Mutations in a minibinder against a Lentzea DUF4279 protein

The starting design is a 63-residue minibinder that lays its third strand alongside a strand of the target, a DUF4279 domain-containing protein from Lentzea, and rests its helix on the adjoining surface. All structures and binding changes described here are computed, not measured.

Target sequence: MEEEPWSRATLRVWAGEMTVAEIGAALQIDGAERSDRLWCVEPGEGDMHLDDRLKAVEAVLAEHREALVQVAARCDVDLFVSWSPKEGQDSVCLGPDLIRLLGELGAHVVMDTHTG

Starting binder sequence: RRRSRRRYFLRVRREGDRTYVYAYDEDGRLVVTILGRADEQILLNIMSSVLRELSDDAEIIVR

Binder Val31, Thr33 and Leu35 form backbone hydrogen bonds along target Val109, Met111 and Thr113. Binder Leu30, Ile34, Leu35 and Ala38 lie against target His108, Met111, Asp112 and Thr115, respectively. From the binder helix, Leu43 meets target Thr113, Ile46 meets target Trp83 and Glu53 meets target Cys93, while Val50 and Leu54 cover the hydrophobic patch of target Leu94 and Ile99. All mutations are in the binder.

Val32Ala and Arg37Phe alter a strand residue that grazes target His108 and Val109 and a loop residue that grazes target Thr113 and Thr115. The predicted affinity of this variant comes out far behind that of the running best, here the starting design. No reliable bound arrangement emerges, and such faint original contacts do not explain the loss.

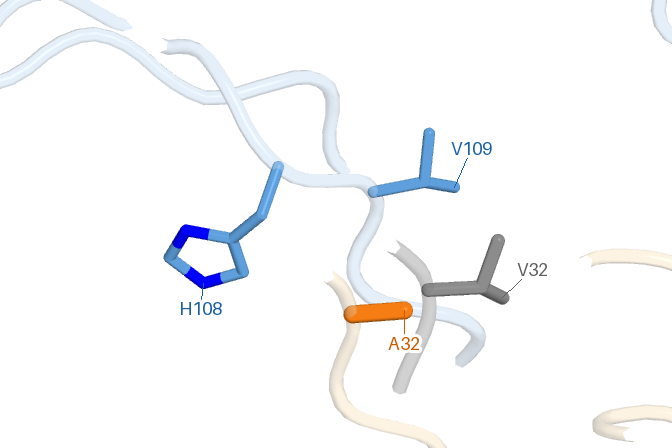
Val32Ala beside target His108 and Val109, with the old side chain in gray, the new one in orange and target residues in blue. Each close-up shows one of several predicted models, with close polar atoms joined by dashes; the discussion ignores those that don't recur across predictions.

Leu30Val and Leu43Tyr replace the leucines resting on target His108 and Thr113, respectively. The pair is flagged as probably binding much more loosely than the running best, and its placement is uncertain. Valine may fall short of the histidine, or tyrosine may crowd the helix face, but the effects cannot be separated.

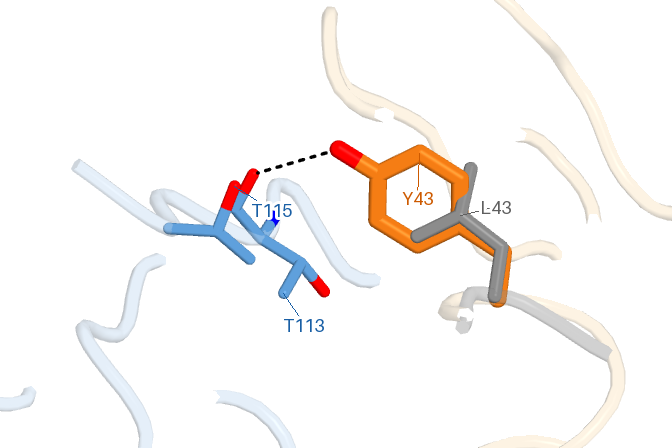
Leu43Tyr with target Thr113 and Thr115.

Thr33Leu and Ile34Tyr change the middle of the paired strand, where the threonine backbone bonds to target Val109 and Met111 and the isoleucine touches that methionine. In the prediction, this variant looks like a far worse binder than the running best and has no dependable fit. Both side chains grow, which may keep the strands from closing to hydrogen-bonding distance.

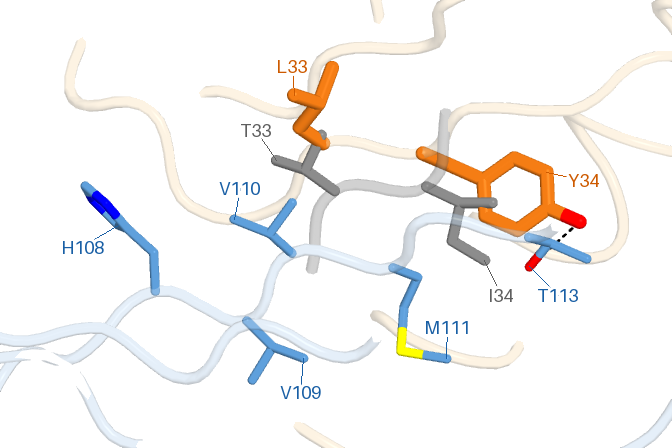
Thr33Leu and Ile34Tyr with target His108, Val109, Val110, Met111 and Thr113.

Leu30Thr alters the leucine against target His108, and Ser49Ala a helix serine that brushes target Ser91. Together they are a large predicted loss for binding, leaving the new contacts unresolved. A shorter, more polar threonine may cover the histidine ring poorly, although removing the serine hydroxyl could also matter.

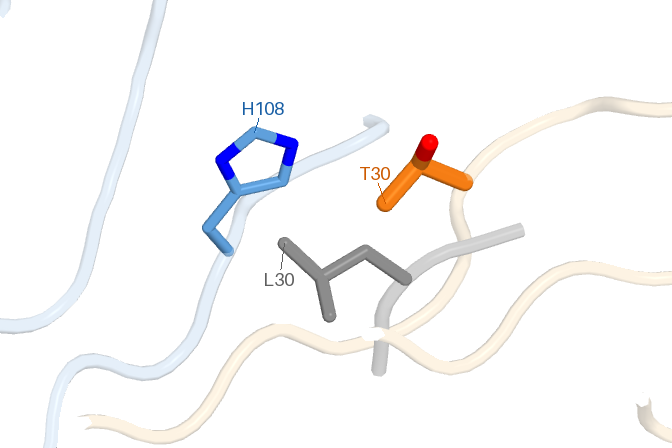
Leu30Thr with target His108.

Leu30Phe and Leu43His put rings in place of the leucines that contact target His108 and Thr113. Introduced into the binder, they give a modelled affinity that is severely compromised, with no well-defined complex. Flat rings may fit poorly where branched aliphatic chains sat, but neither position is tested alone.

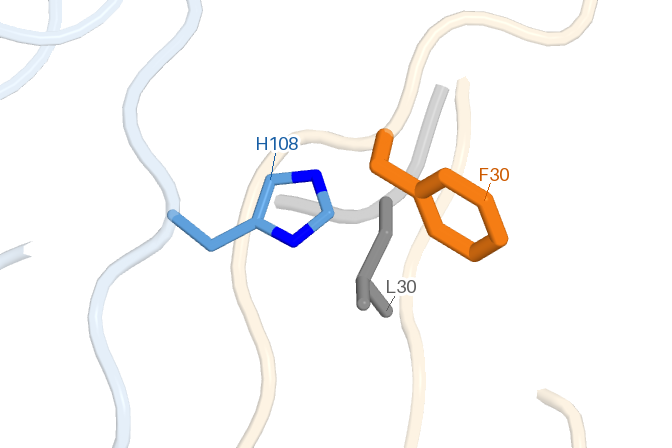
Leu30Phe with target His108.

Thr33Trp changes only the residue whose backbone pairs with target Val109 and Met111. Set against the running best, its computed affinity comes out far behind, and the binder cannot be placed with confidence. Tryptophan keeps the same backbone groups, so the side chain is the likely cause: compact, beta-branched threonine favors a strand, whereas a bulky indole may obstruct the pairing.

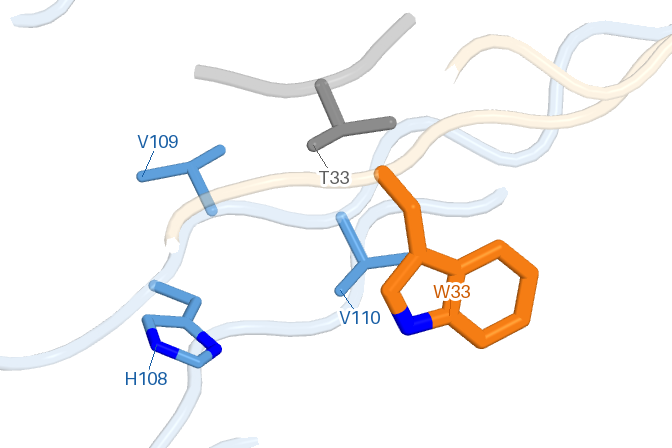
Thr33Trp with target His108, Val109 and Val110.

Val32Ala trims the valine near target His108 and Val109, while Leu35Ser replaces a leucine that lies on target Asp112 and pairs with target Met111 and Thr113. Binding is predicted to be much looser than in the running best, and no clear interface remains. Both mutations remove hydrophobic surface and may make the strand less stable.

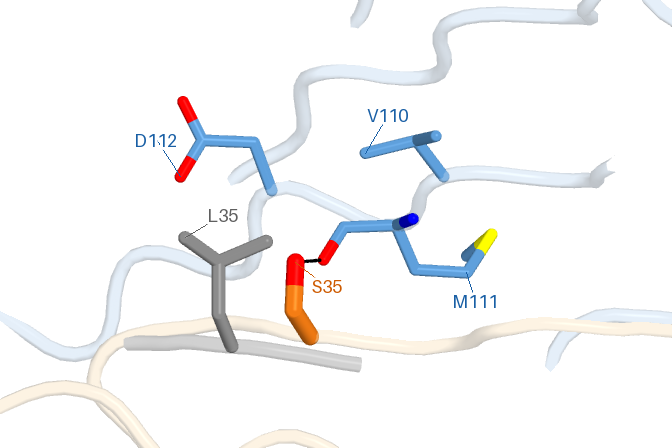
Leu35Ser with target Val110, Met111 and Asp112.

Ile34Leu and Leu35Ser change neighbors whose side chains meet target Met111 and Asp112, respectively. As modelled, the variant looks like a much poorer binder than the running best, without a trustworthy position on the target. The serine shared with the previous variant is a plausible cause, though losing the beta branch of isoleucine may contribute.

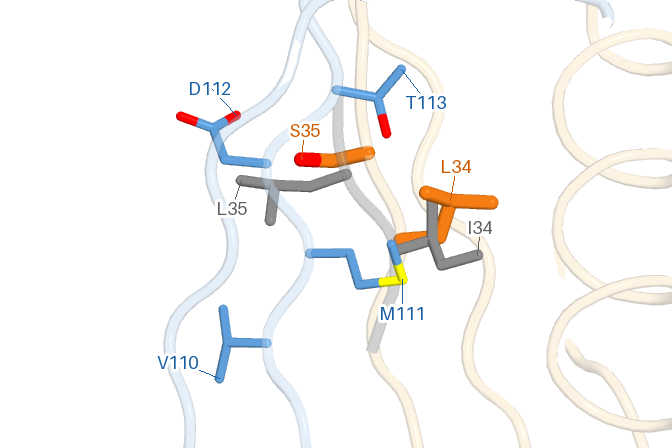
Ile34Leu and Leu35Ser with target Val110, Met111, Asp112 and Thr113.

Val32Ala and Glu53Ala shorten the valine skimming target His108 and Val109 and the glutamate against target Cys93. The combination is a large computed loss for binding, and its contacts cannot be assigned. Every variant containing Val32Ala fares badly, suggesting that the valine supports the strand, but each also carries another mutation.

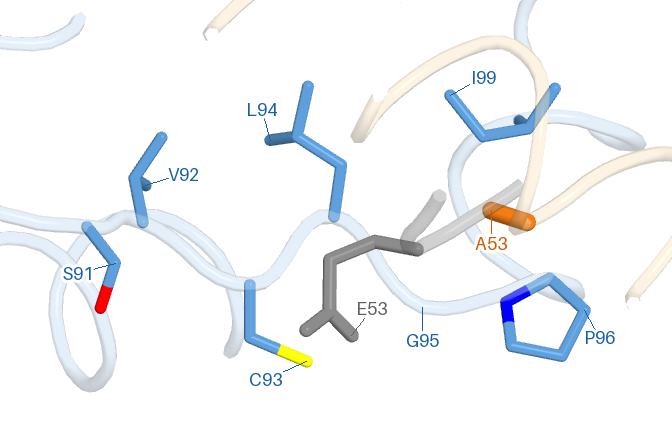
Glu53Ala with the target segment from Ser91 to Pro96 and target Ile99.

Ile46Tyr replaces the helix isoleucine that touches target Trp83. Introduced into the binder, it gives a predicted affinity that is greatly improved, and this variant becomes the running best. The tyrosine keeps the tryptophan contact and also reaches target Pro85 and Thr113, probably because its long aromatic side chain spans a surface that isoleucine only partly covers. Elsewhere, binder Val32 settles against target Met111 and the backbone of binder Leu35 gains a hydrogen bond to target Thr113, while binder Ala38 loses contact with target Thr115.

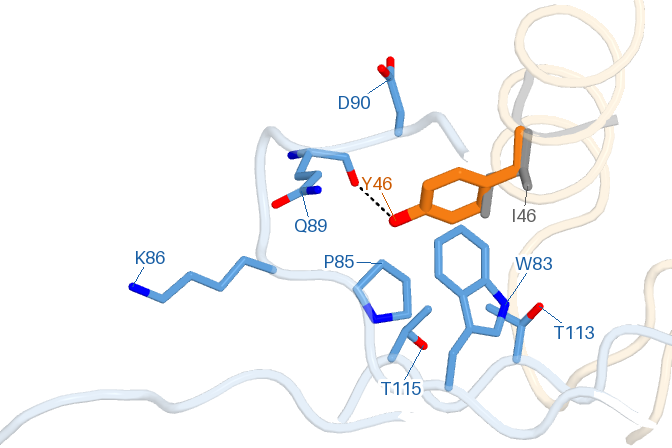
Ile46Tyr with target residues including Trp83, Pro85, Thr113 and Thr115.

With Tyr46 carried forward, Val32Ser and Thr33Tyr replace the valine now on target Met111 and the threonine that, besides pairing the strands, hydrogen-bonds to target His108. The expected affinity falls far behind the running best, with no convincing bound structure. The tyrosine may be too bulky, as Thr33Trp suggests, and serine would offer the methionine little hydrophobic surface.

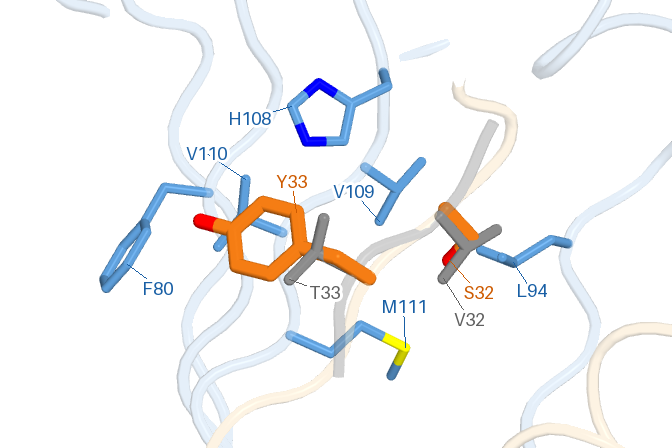
Val32Ser and Thr33Tyr laid onto the earlier design's pose, with target Phe80, Leu94 and His108 through Met111.

Leu35Ser and Tyr46Leu alter the strand leucine over target Asp112 and the tyrosine on target Trp83, Pro85 and Thr113. This pair is flagged as probably far looser in binding than the running best, and its geometry is unresolved. Leucine presumably lacks the reach of the ring, but Leu35Ser also appears in earlier losses and either could be responsible.

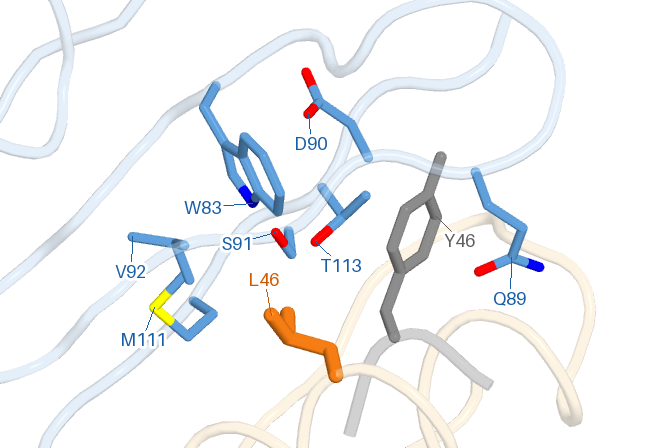
Tyr46Leu with target residues including Trp83, Met111 and Thr113.

Tyr46Thr changes only the residue spanning target Trp83, Pro85 and Thr113. The variant looks, in the prediction, like a far worse binder than the running best and finds no reliable seat. Threonine is probably too short to bridge these residues, consistent with the advantage of tyrosine over isoleucine.

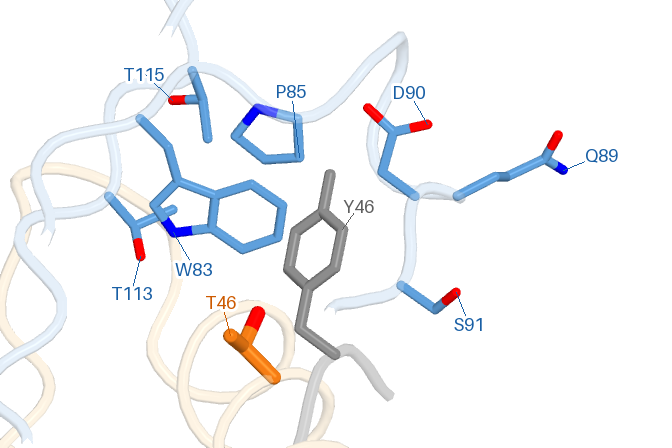
Tyr46Thr with target residues including Trp83, Pro85, Thr113 and Thr115.

Glu53Asn replaces a helix glutamate that now only grazes target Val92 and Cys93, and Asp56Pro a loop residue with no persistent target contact. The pair is a predicted gain for binding, and both join Tyr46 in the running best. Binder Asn53 hydrogen-bonds to target Ser91 and the backbone of target Val92, and binder Leu54 gains contact with target Pro96. The short amide, which unlike glutamate can donate hydrogen bonds, seems suited to this target loop. The proline makes no lasting contact but could help by stiffening the binder loop, so the credit cannot be divided.

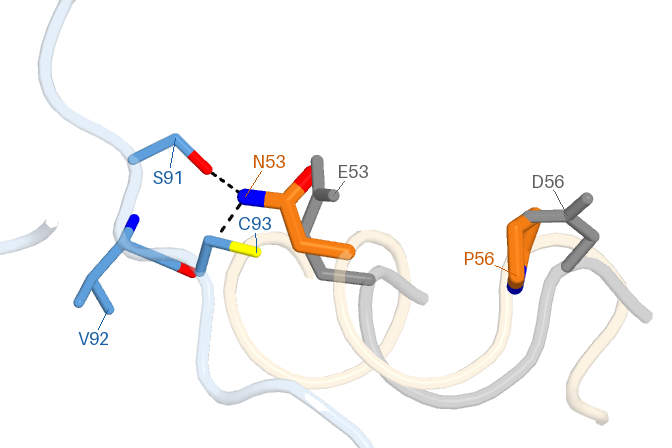
Glu53Asn and Asp56Pro with target Ser91, Val92 and Cys93.

Ala38Asp changes a loop alanine that is back against target Thr115 in the running best, and Arg63Gln changes the C-terminal residue, which has no regular partner on the target. Together they give a computed affinity that is improved, and both are carried forward. Binder Asp38 stays against target Thr115 and adds a hydrogen bond to it, while binder Leu43 and Val50 lose their contacts with target Thr113 and Val92, respectively. A carboxylate is a good acceptor for threonine and plausibly explains the gain, though an indirect effect of Arg63Gln is not excluded.

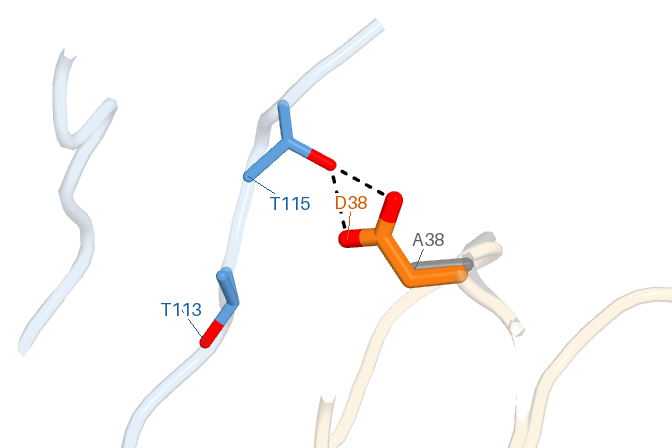
Ala38Asp with target Thr113 and Thr115.

Gly36Gln adds a side chain where the strand passes lightly by target Thr113, and Leu54Ala shortens the leucine on target Pro96 and Ile99. Set against the running best, the predicted affinity comes out far behind, with no secure placement. Alanine may uncover the hydrophobic patch, and glutamine may not fit where glycine did.

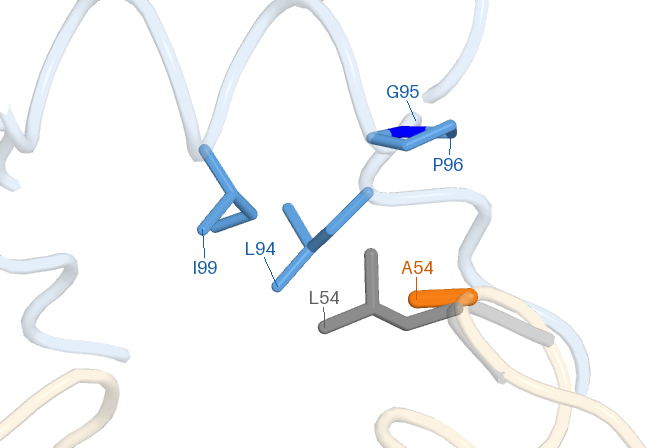
Leu54Ala laid onto the earlier design's pose, with target Leu94, Gly95, Pro96 and Ile99.

Gly36Asn and Ser49His enlarge the glycine bordering target Thr113 and the serine at the fringe of target Asp90 and Ser91. Binding is expected to be much looser than in the running best, and the interface is ill defined. Crowding is a possible cause at either site, since a small residue with little contact need not have room to grow.

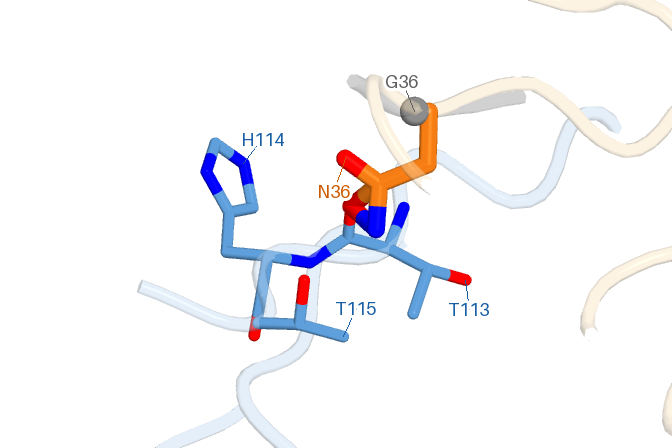
Gly36Asn with target Thr113, His114 and Thr115.

Arg29Gln replaces a loop arginine that rests on target Gly103 and hydrogen-bonds to its backbone, and Val50Trp a helix valine against target Leu94 and Met111. As modelled, this variant looks like a far worse binder than the running best, and its contacts are uncertain. Tryptophan may overfill the space beneath the helix, while glutamine may not reach the backbone that arginine did.

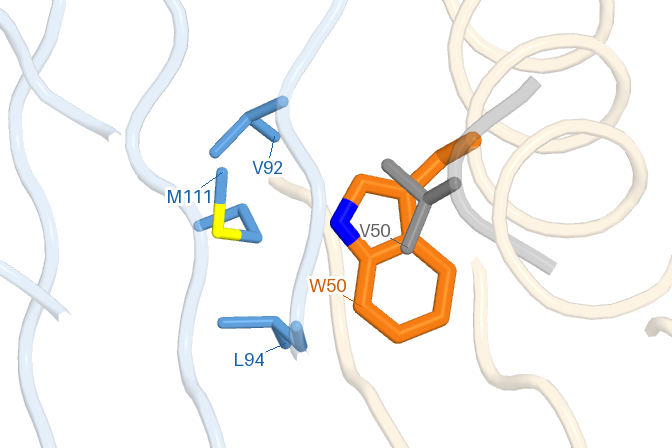
Val50Trp with target Val92, Leu94 and Met111.

The best design overall carries Ala38Asp, Ile46Tyr, Glu53Asn, Asp56Pro and Arg63Gln, and is predicted to bind far better than the starting design, with a confidently modelled interface.

Final binder sequence: RRRSRRRYFLRVRREGDRTYVYAYDEDGRLVVTILGRDDEQILLNYMSSVLRNLSPDAEIIVQ

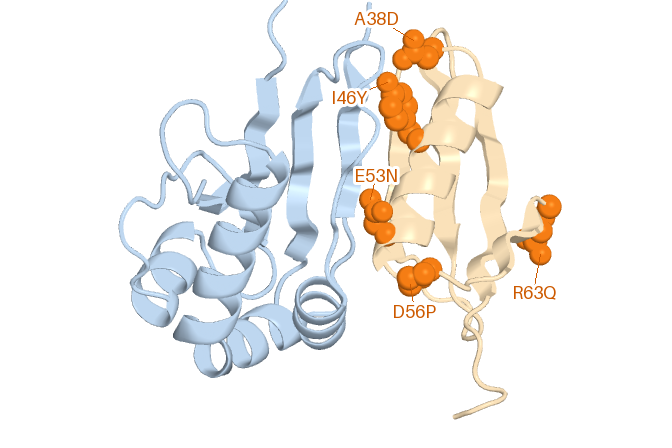
The whole final complex, with the target in pale blue, the binder in pale orange and the side chains that differ from the start as orange spheres.

Against this target, the predictions favor a binder strand whose positions 31, 33 and 35 pair with the backbone of target Val109, Met111 and Thr113. Its preferred side chains are a compact threonine at 33, bonded to target His108, beta-branched hydrophobic residues at 32 and 34 against target Met111, and leucine at 35. On the binder helix, the clearest preference is for tyrosine at 46, across target Trp83, Pro85 and Thr113. The best design also keeps aliphatic residues at 50 and 54 over target Leu94, Met111, Pro96 and Ile99, and leucine at 30 on target His108.

Around this core, the predictions favor polar partners, with binder Asn53 at target Ser91 and Val92 and binder Asp38 at target Thr115, although both come from paired mutations. Binder Arg29 bonds to the backbone of target Gly103, and binder Arg18, never varied, forms a salt bridge with target Asp112. The changes most clearly disfavored are a bulky ring at binder position 33 and a short side chain at 46. Paired mutations argue more tentatively against shrinking binder residues 32, 35 or 54, enlarging 36 or 50, and replacing the leucines at 30 and 43.